User: The target is a DUF6578 domain-containing protein from Nocardiopsis: MRTGTAKGTAVVWVESLRLQCCGDPFSVGAQVEWYLLPAEPGDRAWLGEILDRRTLAGITHRQEHHAGSQEPEAVAGTVRRIRVVRCRYAEVRGSAQRALRPVPESTELAEASHVHGWESSAEGAQVVGYLVDLETAD

The starting antibody Fv, numbered sequentially along each chain, is: VH: EVQLVQSGAEVKKPGSSVKVSCKASGYTSDYNPFHWVRQAPGQGLEWIGEILPSDGKTNYNQKFKDRATLTVDKSTSTAYMELSSLRSEDTAVYYCARDFVSVLGMRVLPIWGQGTLVTVSS VL: DIQMTQSPSSVSASVGDRVTITCKASQGISNNVAWYQQKPGKSPKLLIYAGNRRMSGVPSRFSDSGSGTDFTLTISSLQPEDFATYFCQQGNSLPLTFGGGTKVEIK

All structures and binding changes here are computed predictions, unconfirmed by measurement.

How would heavy F100W/V101Y with light R53L change the interaction? Heavy F100 rests on target S16, L17 and Q20, heavy V101 meets target L100, and light R53 forms a salt bridge with target E15.

Advisor: It would weaken it greatly, according to the prediction. No reliable pose emerges, so the new contacts are unknown. Crowding by larger rings and loss of the salt bridge are both plausible causes.

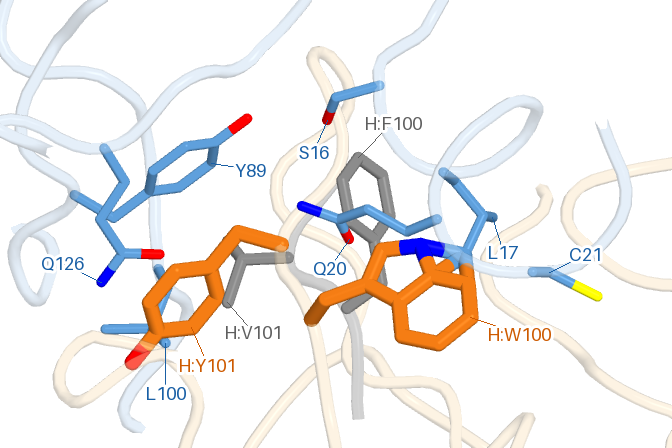
Heavy F100W/V101Y near target L17, Q20 and L100, with old side chains gray, new ones orange and target residues blue. Dashes in these pictures mark polar contacts in a single prediction; some don't hold up in repeat predictions, and the text doesn't count them.

User: Which way does heavy Y27N/V103I with light R54H shift affinity? Heavy Y27 touches target H116 and W118, heavy V103 touches target W46 and I50, and light R54 bonds to target R18, H66 and E71.

Advisor: Neither way; predicted affinity matches the start. Heavy I103 adds target L47 and V128, but heavy N27 keeps only W118 and light H54 loses the bonds. Gains and losses may cancel.

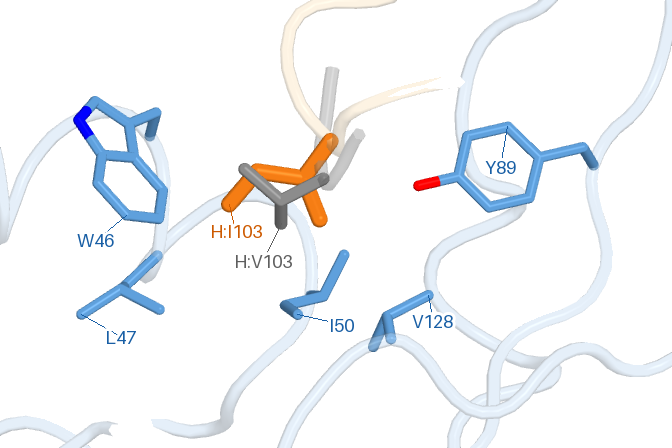
Heavy V103I among target W46, L47, I50 and V128.

User: Should heavy V103P bind worse than the start? Besides its packing, this CDR-H3 valine hydrogen-bonds to target Y89 through its backbone.

Advisor: No, it is predicted to bind about the same. Proline keeps that bond and the packing on target W46 and I50, suggesting this helical patch accepts several compact nonpolar shapes.

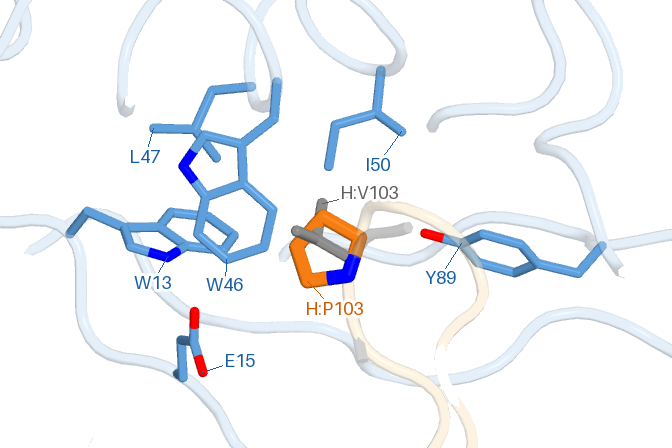
Heavy V103P beside target W46, I50 and Y89.

User: Is heavy L104I bad news for binding? This CDR-H3 leucine lies against target W46.

Advisor: No, the prediction is neutral. Isoleucine meets the same ring, probably offering an equivalent greasy surface.

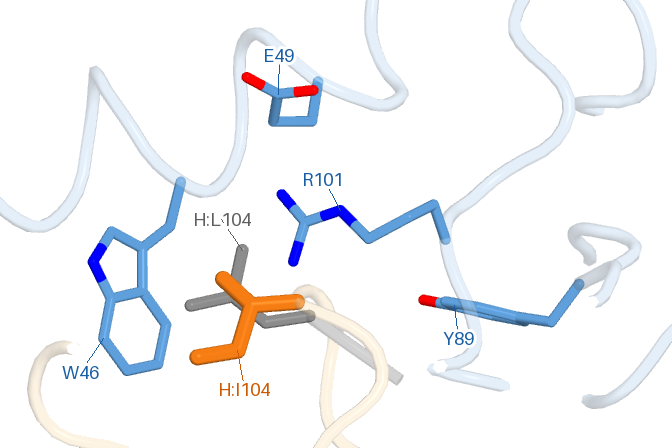
Heavy L104I beside target W46 and E49.

User: Does heavy N32I/L104Y with light R54H hurt binding? Heavy N32 touches target W118, heavy L104 touches target W46, and light R54 bonds to target R18, H66 and E71.

Advisor: No, modelled binding is essentially unchanged. Both target tryptophans stay in contact, while light H54 keeps only the backbone bond to target R18. The arginine's salt bridge may be dispensable.

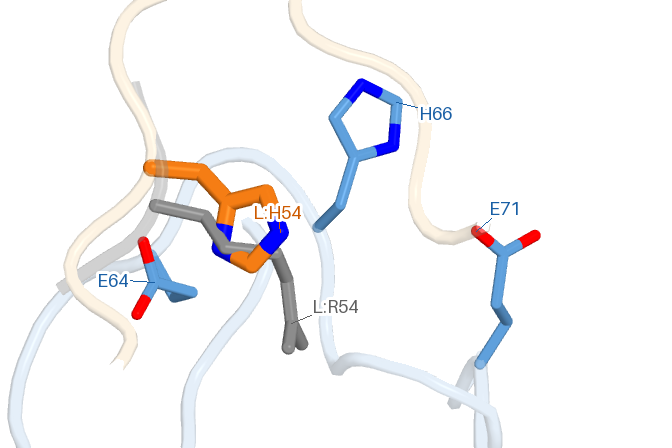
Light R54H near target E64, H66 and E71.

User: What is the verdict on heavy Y31F with light Y49F/S56K? Heavy Y31 touches target S121, light framework Y49 touches target L17 and hydrogen-bonds to E15, and light S56 meets target C22 and H65.

Advisor: Neutral; computed binding is flat. The heavy F31 backbone bonds to target Q126, light K56 bonds to the target C22 backbone, and heavy I111 reaches target C21. Light F49 lacks the hydroxyl for target E15 and light R54 stops packing against target H66, possibly offsetting those gains.

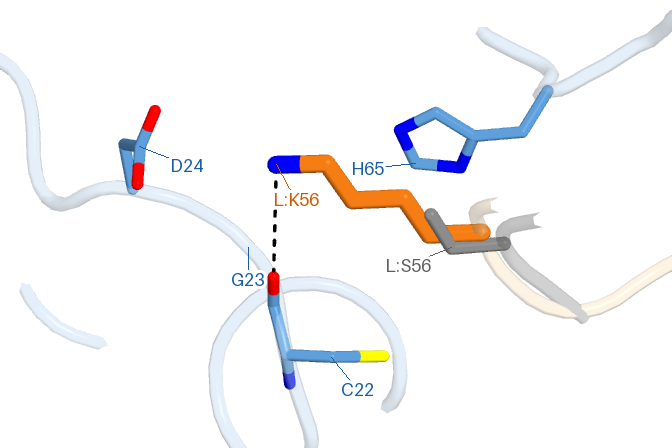
Light S56K beside target C22 and H65.

User: How would heavy P110N change the interaction? This CDR-H3 proline sits against target L17.

Advisor: It is not expected to change it. Asparagine still meets target L17, so the ring seems unnecessary, and light R54 leaves target H66 without evident cost.

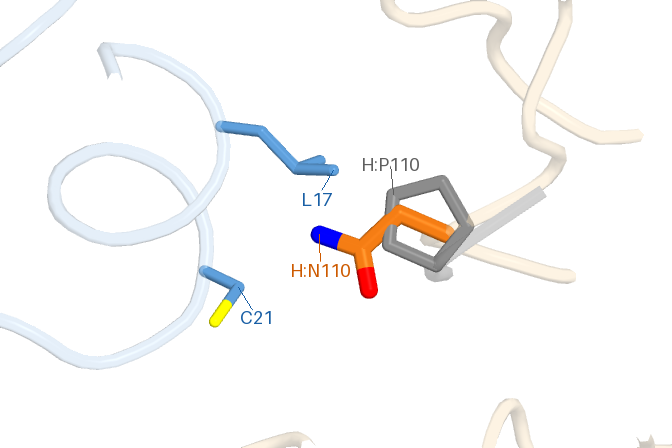
Heavy P110N near target L17 and C21.

User: Which way does heavy T28W/S102W/P110F shift affinity? Heavy T28 grazes target W118, the heavy S102 backbone bonds to target Y89, and heavy P110 touches target L17.

Advisor: Downward; predicted affinity drops. Heavy W28 and F110 keep the old contacts, W102 adds packing on target Y89 and L100, and heavy Y31 reaches target Q126. However, heavy N32, heavy R107 and light Y49 lose target W118, L100 and E15, respectively. The combined bulk may displace these neighbours.

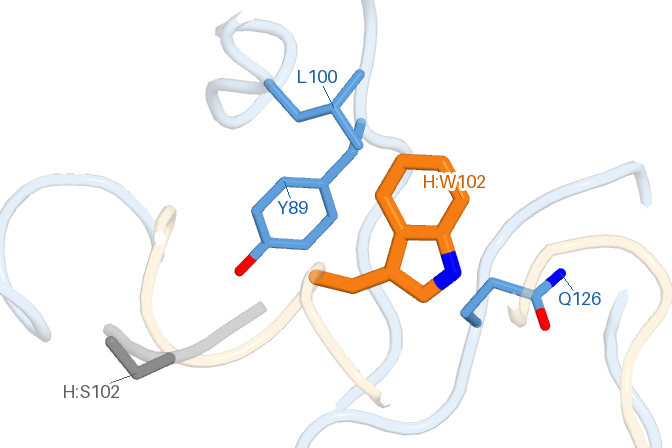
Heavy S102W near target Y89 and L100, with the old binder overlaid on the new pose.

User: Should light N52T bind worse than the start? This CDR-L2 asparagine only brushes target E64.

Advisor: No, about the same is expected. Threonine skims target R62 instead, probably too peripheral to matter, although light R54 loses target H66.

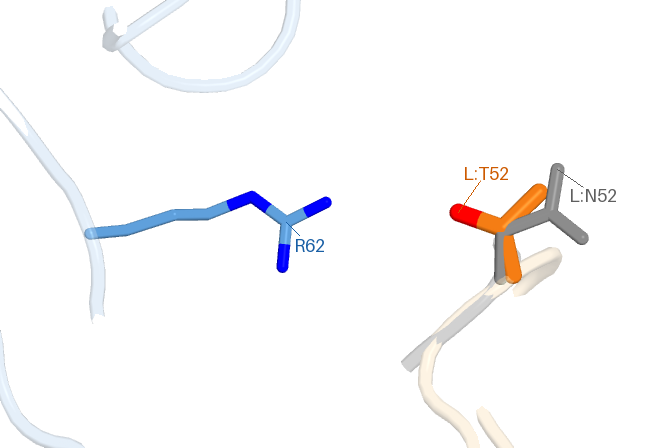
Light N52T near target R62.

User: Is light A50G bad news? This CDR-L2 alanine has no consistent target contact.

Advisor: No, it is neutral in the prediction. Glycine has none either, so the methyl group apparently adds little. The start remains the best design so far.

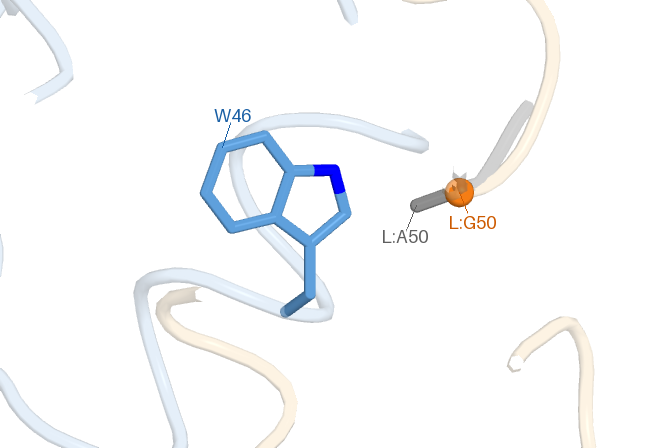
Light A50G with target W46.

User: Does heavy R107Q hurt binding? This CDR-H3 arginine leans on target L100.

Advisor: No, it is predicted to help, making this the best design so far. Glutamine keeps target L100. Heavy Y31 bonds to the target S121 backbone, and heavy V103 and L104 add target L47 and E49. Heavy F100 loses target Q20, and light S93 its bond to the target Q97 backbone. The loops may settle better, but the local contact does not explain the gain.

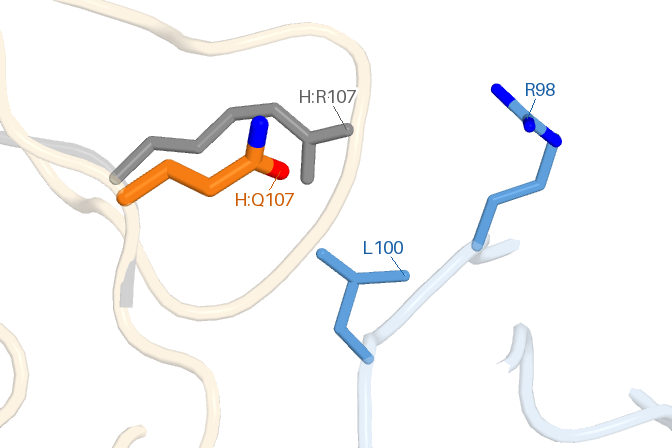
Heavy R107Q beside target R98 and L100.

User: With heavy Q107 carried forward, what is the verdict on heavy Y31S? This CDR-H1 tyrosine now covers target S121, A122 and G124 and bonds to the S121 backbone.

Advisor: Favourable; predicted binding goes up, and the swap is kept. Serine preserves the bond, while heavy Y27 reaches target P25 and heavy R98 reaches target W118, though light S93 loses a bond to target Q97. A smaller hydroxyl-bearing residue may fit this target loop more easily.

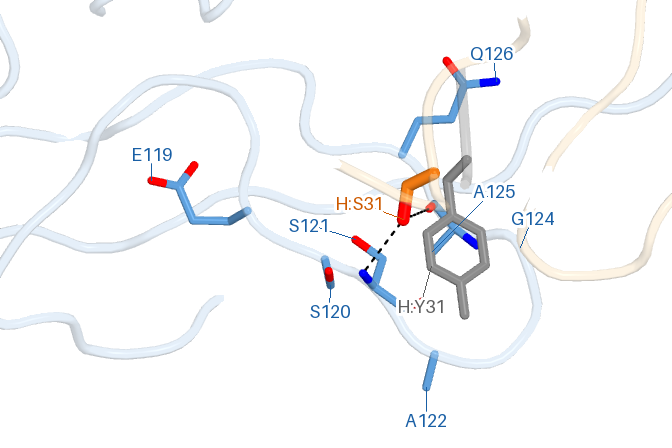
Heavy Y31S beside target S121, A122 and G124.

User: On that design, how would light S56T change the interaction? This CDR-L2 serine touches target C22 and H65, hydrogen-bonding to the latter.

Advisor: It likely wouldn't, by the prediction. Threonine keeps only target C22, heavy Y27 loses target P25, and heavy Y60 loses a backbone bond to target R98. Those contacts may contribute little.

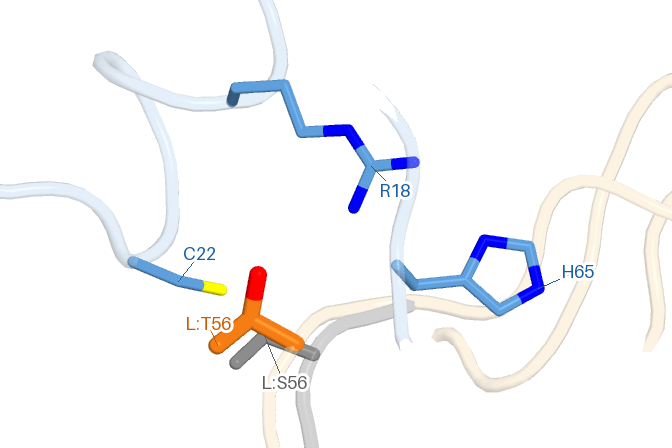
Light S56T near target R18, C22 and H65.

User: Which way does light R54K shift affinity? The arginine now only skirts target E64, H65 and H66.

Advisor: Neither way; computed affinity holds steady. Lysine brushes target E64 and H65, probably an easy exchange of like charges at a loose edge.

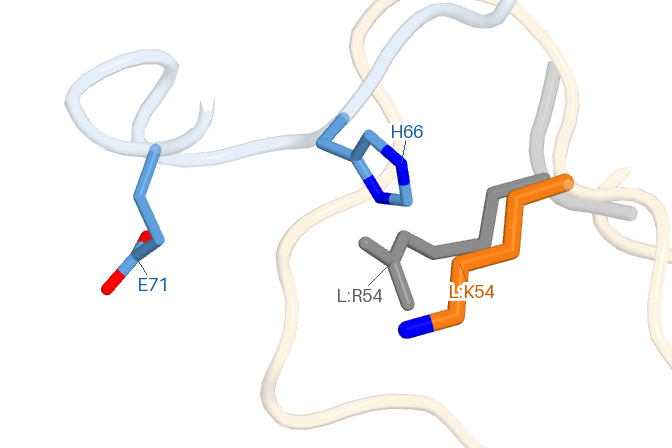
Light R54K near target H66 and E71.

User: Should heavy P33A bind worse than the best design so far? This CDR-H1 proline hardly reaches target Q126.

Advisor: No, predicted binding is similar, and the swap is not kept. Alanine makes no lasting contact. Light I2 gains target Q97, while heavy Y27 loses target P25 and heavy S31 its bond to target S121, so neither contact seems essential.

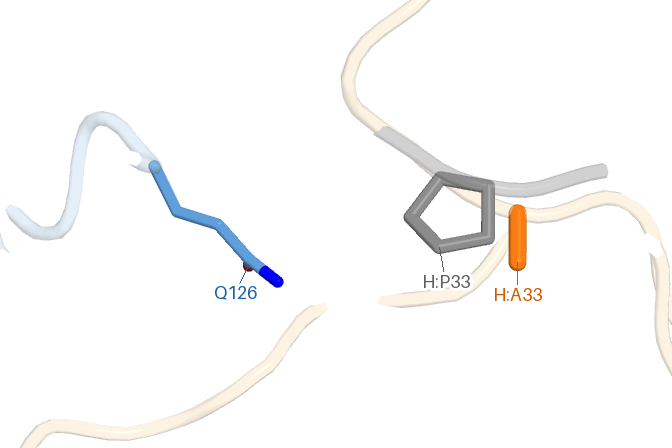
Heavy P33A near target Q126.

User: Is heavy F100G/V101I/Q107R bad news for binding? In CDR-H3, F100 now touches target E15 and L17, V101 touches target Y89 and Q126, and Q107 touches target L100.

Advisor: No, good news: predicted binding rises greatly. Heavy G100 only grazes target L17 and Q20, while heavy I101 and R107 keep their positions' partners. Heavy D99 gains a bond to target Q126, and heavy V108 and P110 gain target L17 and Q20. Contacts from heavy Y27, heavy Y60 and light S93 to target P25, R98 and A99 disappear. Removing the ring may let the loop settle against the target helix, but no swap can be credited alone.

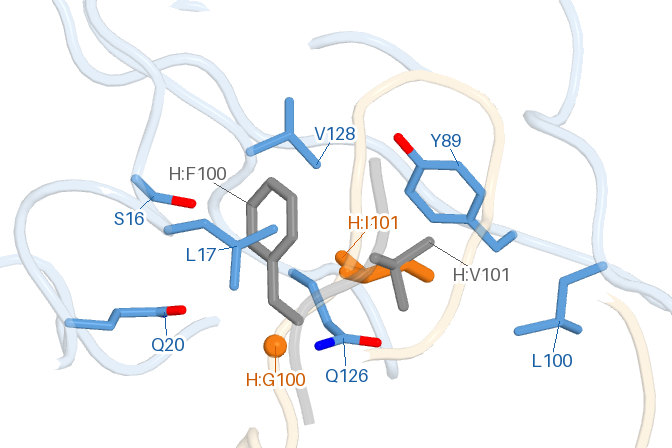
Heavy F100G/V101I near target L17, Q20, Y89 and Q126.

User: Which design is best overall, and what does this target want?

Advisor: That last design, predicted to bind far better than the start. It carries heavy Y31S/F100G/V101I, with heavy 107 back to arginine: VH: EVQLVQSGAEVKKPGSSVKVSCKASGYTSDSNPFHWVRQAPGQGLEWIGEILPSDGKTNYNQKFKDRATLTVDKSTSTAYMELSSLRSEDTAVYYCARDGISVLGMRVLPIWGQGTLVTVSS VL: DIQMTQSPSSVSASVGDRVTITCKASQGISNNVAWYQQKPGKSPKLLIYAGNRRMSGVPSRFSDSGSGTDFTLTISSLQPEDFATYFCQQGNSLPLTFGGGTKVEIK

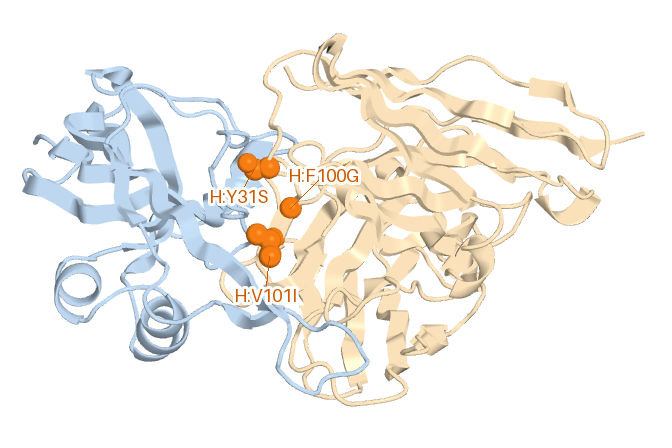
The final complex, with the target pale blue, the binder pale orange and side chains differing from the start as orange spheres.

The predictions favor a largely nonpolar CDR-H3 surface: heavy I101 against target Y89 and Q126, heavy V103 and L104 against target W46, and heavy V108 and P110 against target L17, with backbone bonds from heavy 102 and 103 to target Y89. Heavy 103 and 104 tolerate other hydrophobic shapes. Around this core, CDR-H1 covers target W118, light Y49 and R53 supply polar partners for target E15, and CDR-L3 meets target Q97 and R98.

They also favor a small polar serine at heavy 31 and, as tested together, glycine at heavy 100 with isoleucine at 101. Glutamine at heavy 107 helps alone but is untested beside that pair. Swaps at light 50, 52, 54 and 56 bring little predicted change. What they disfavor is adding several bulky aromatics in and around CDR-H3, a feature of both designs predicted to bind worse.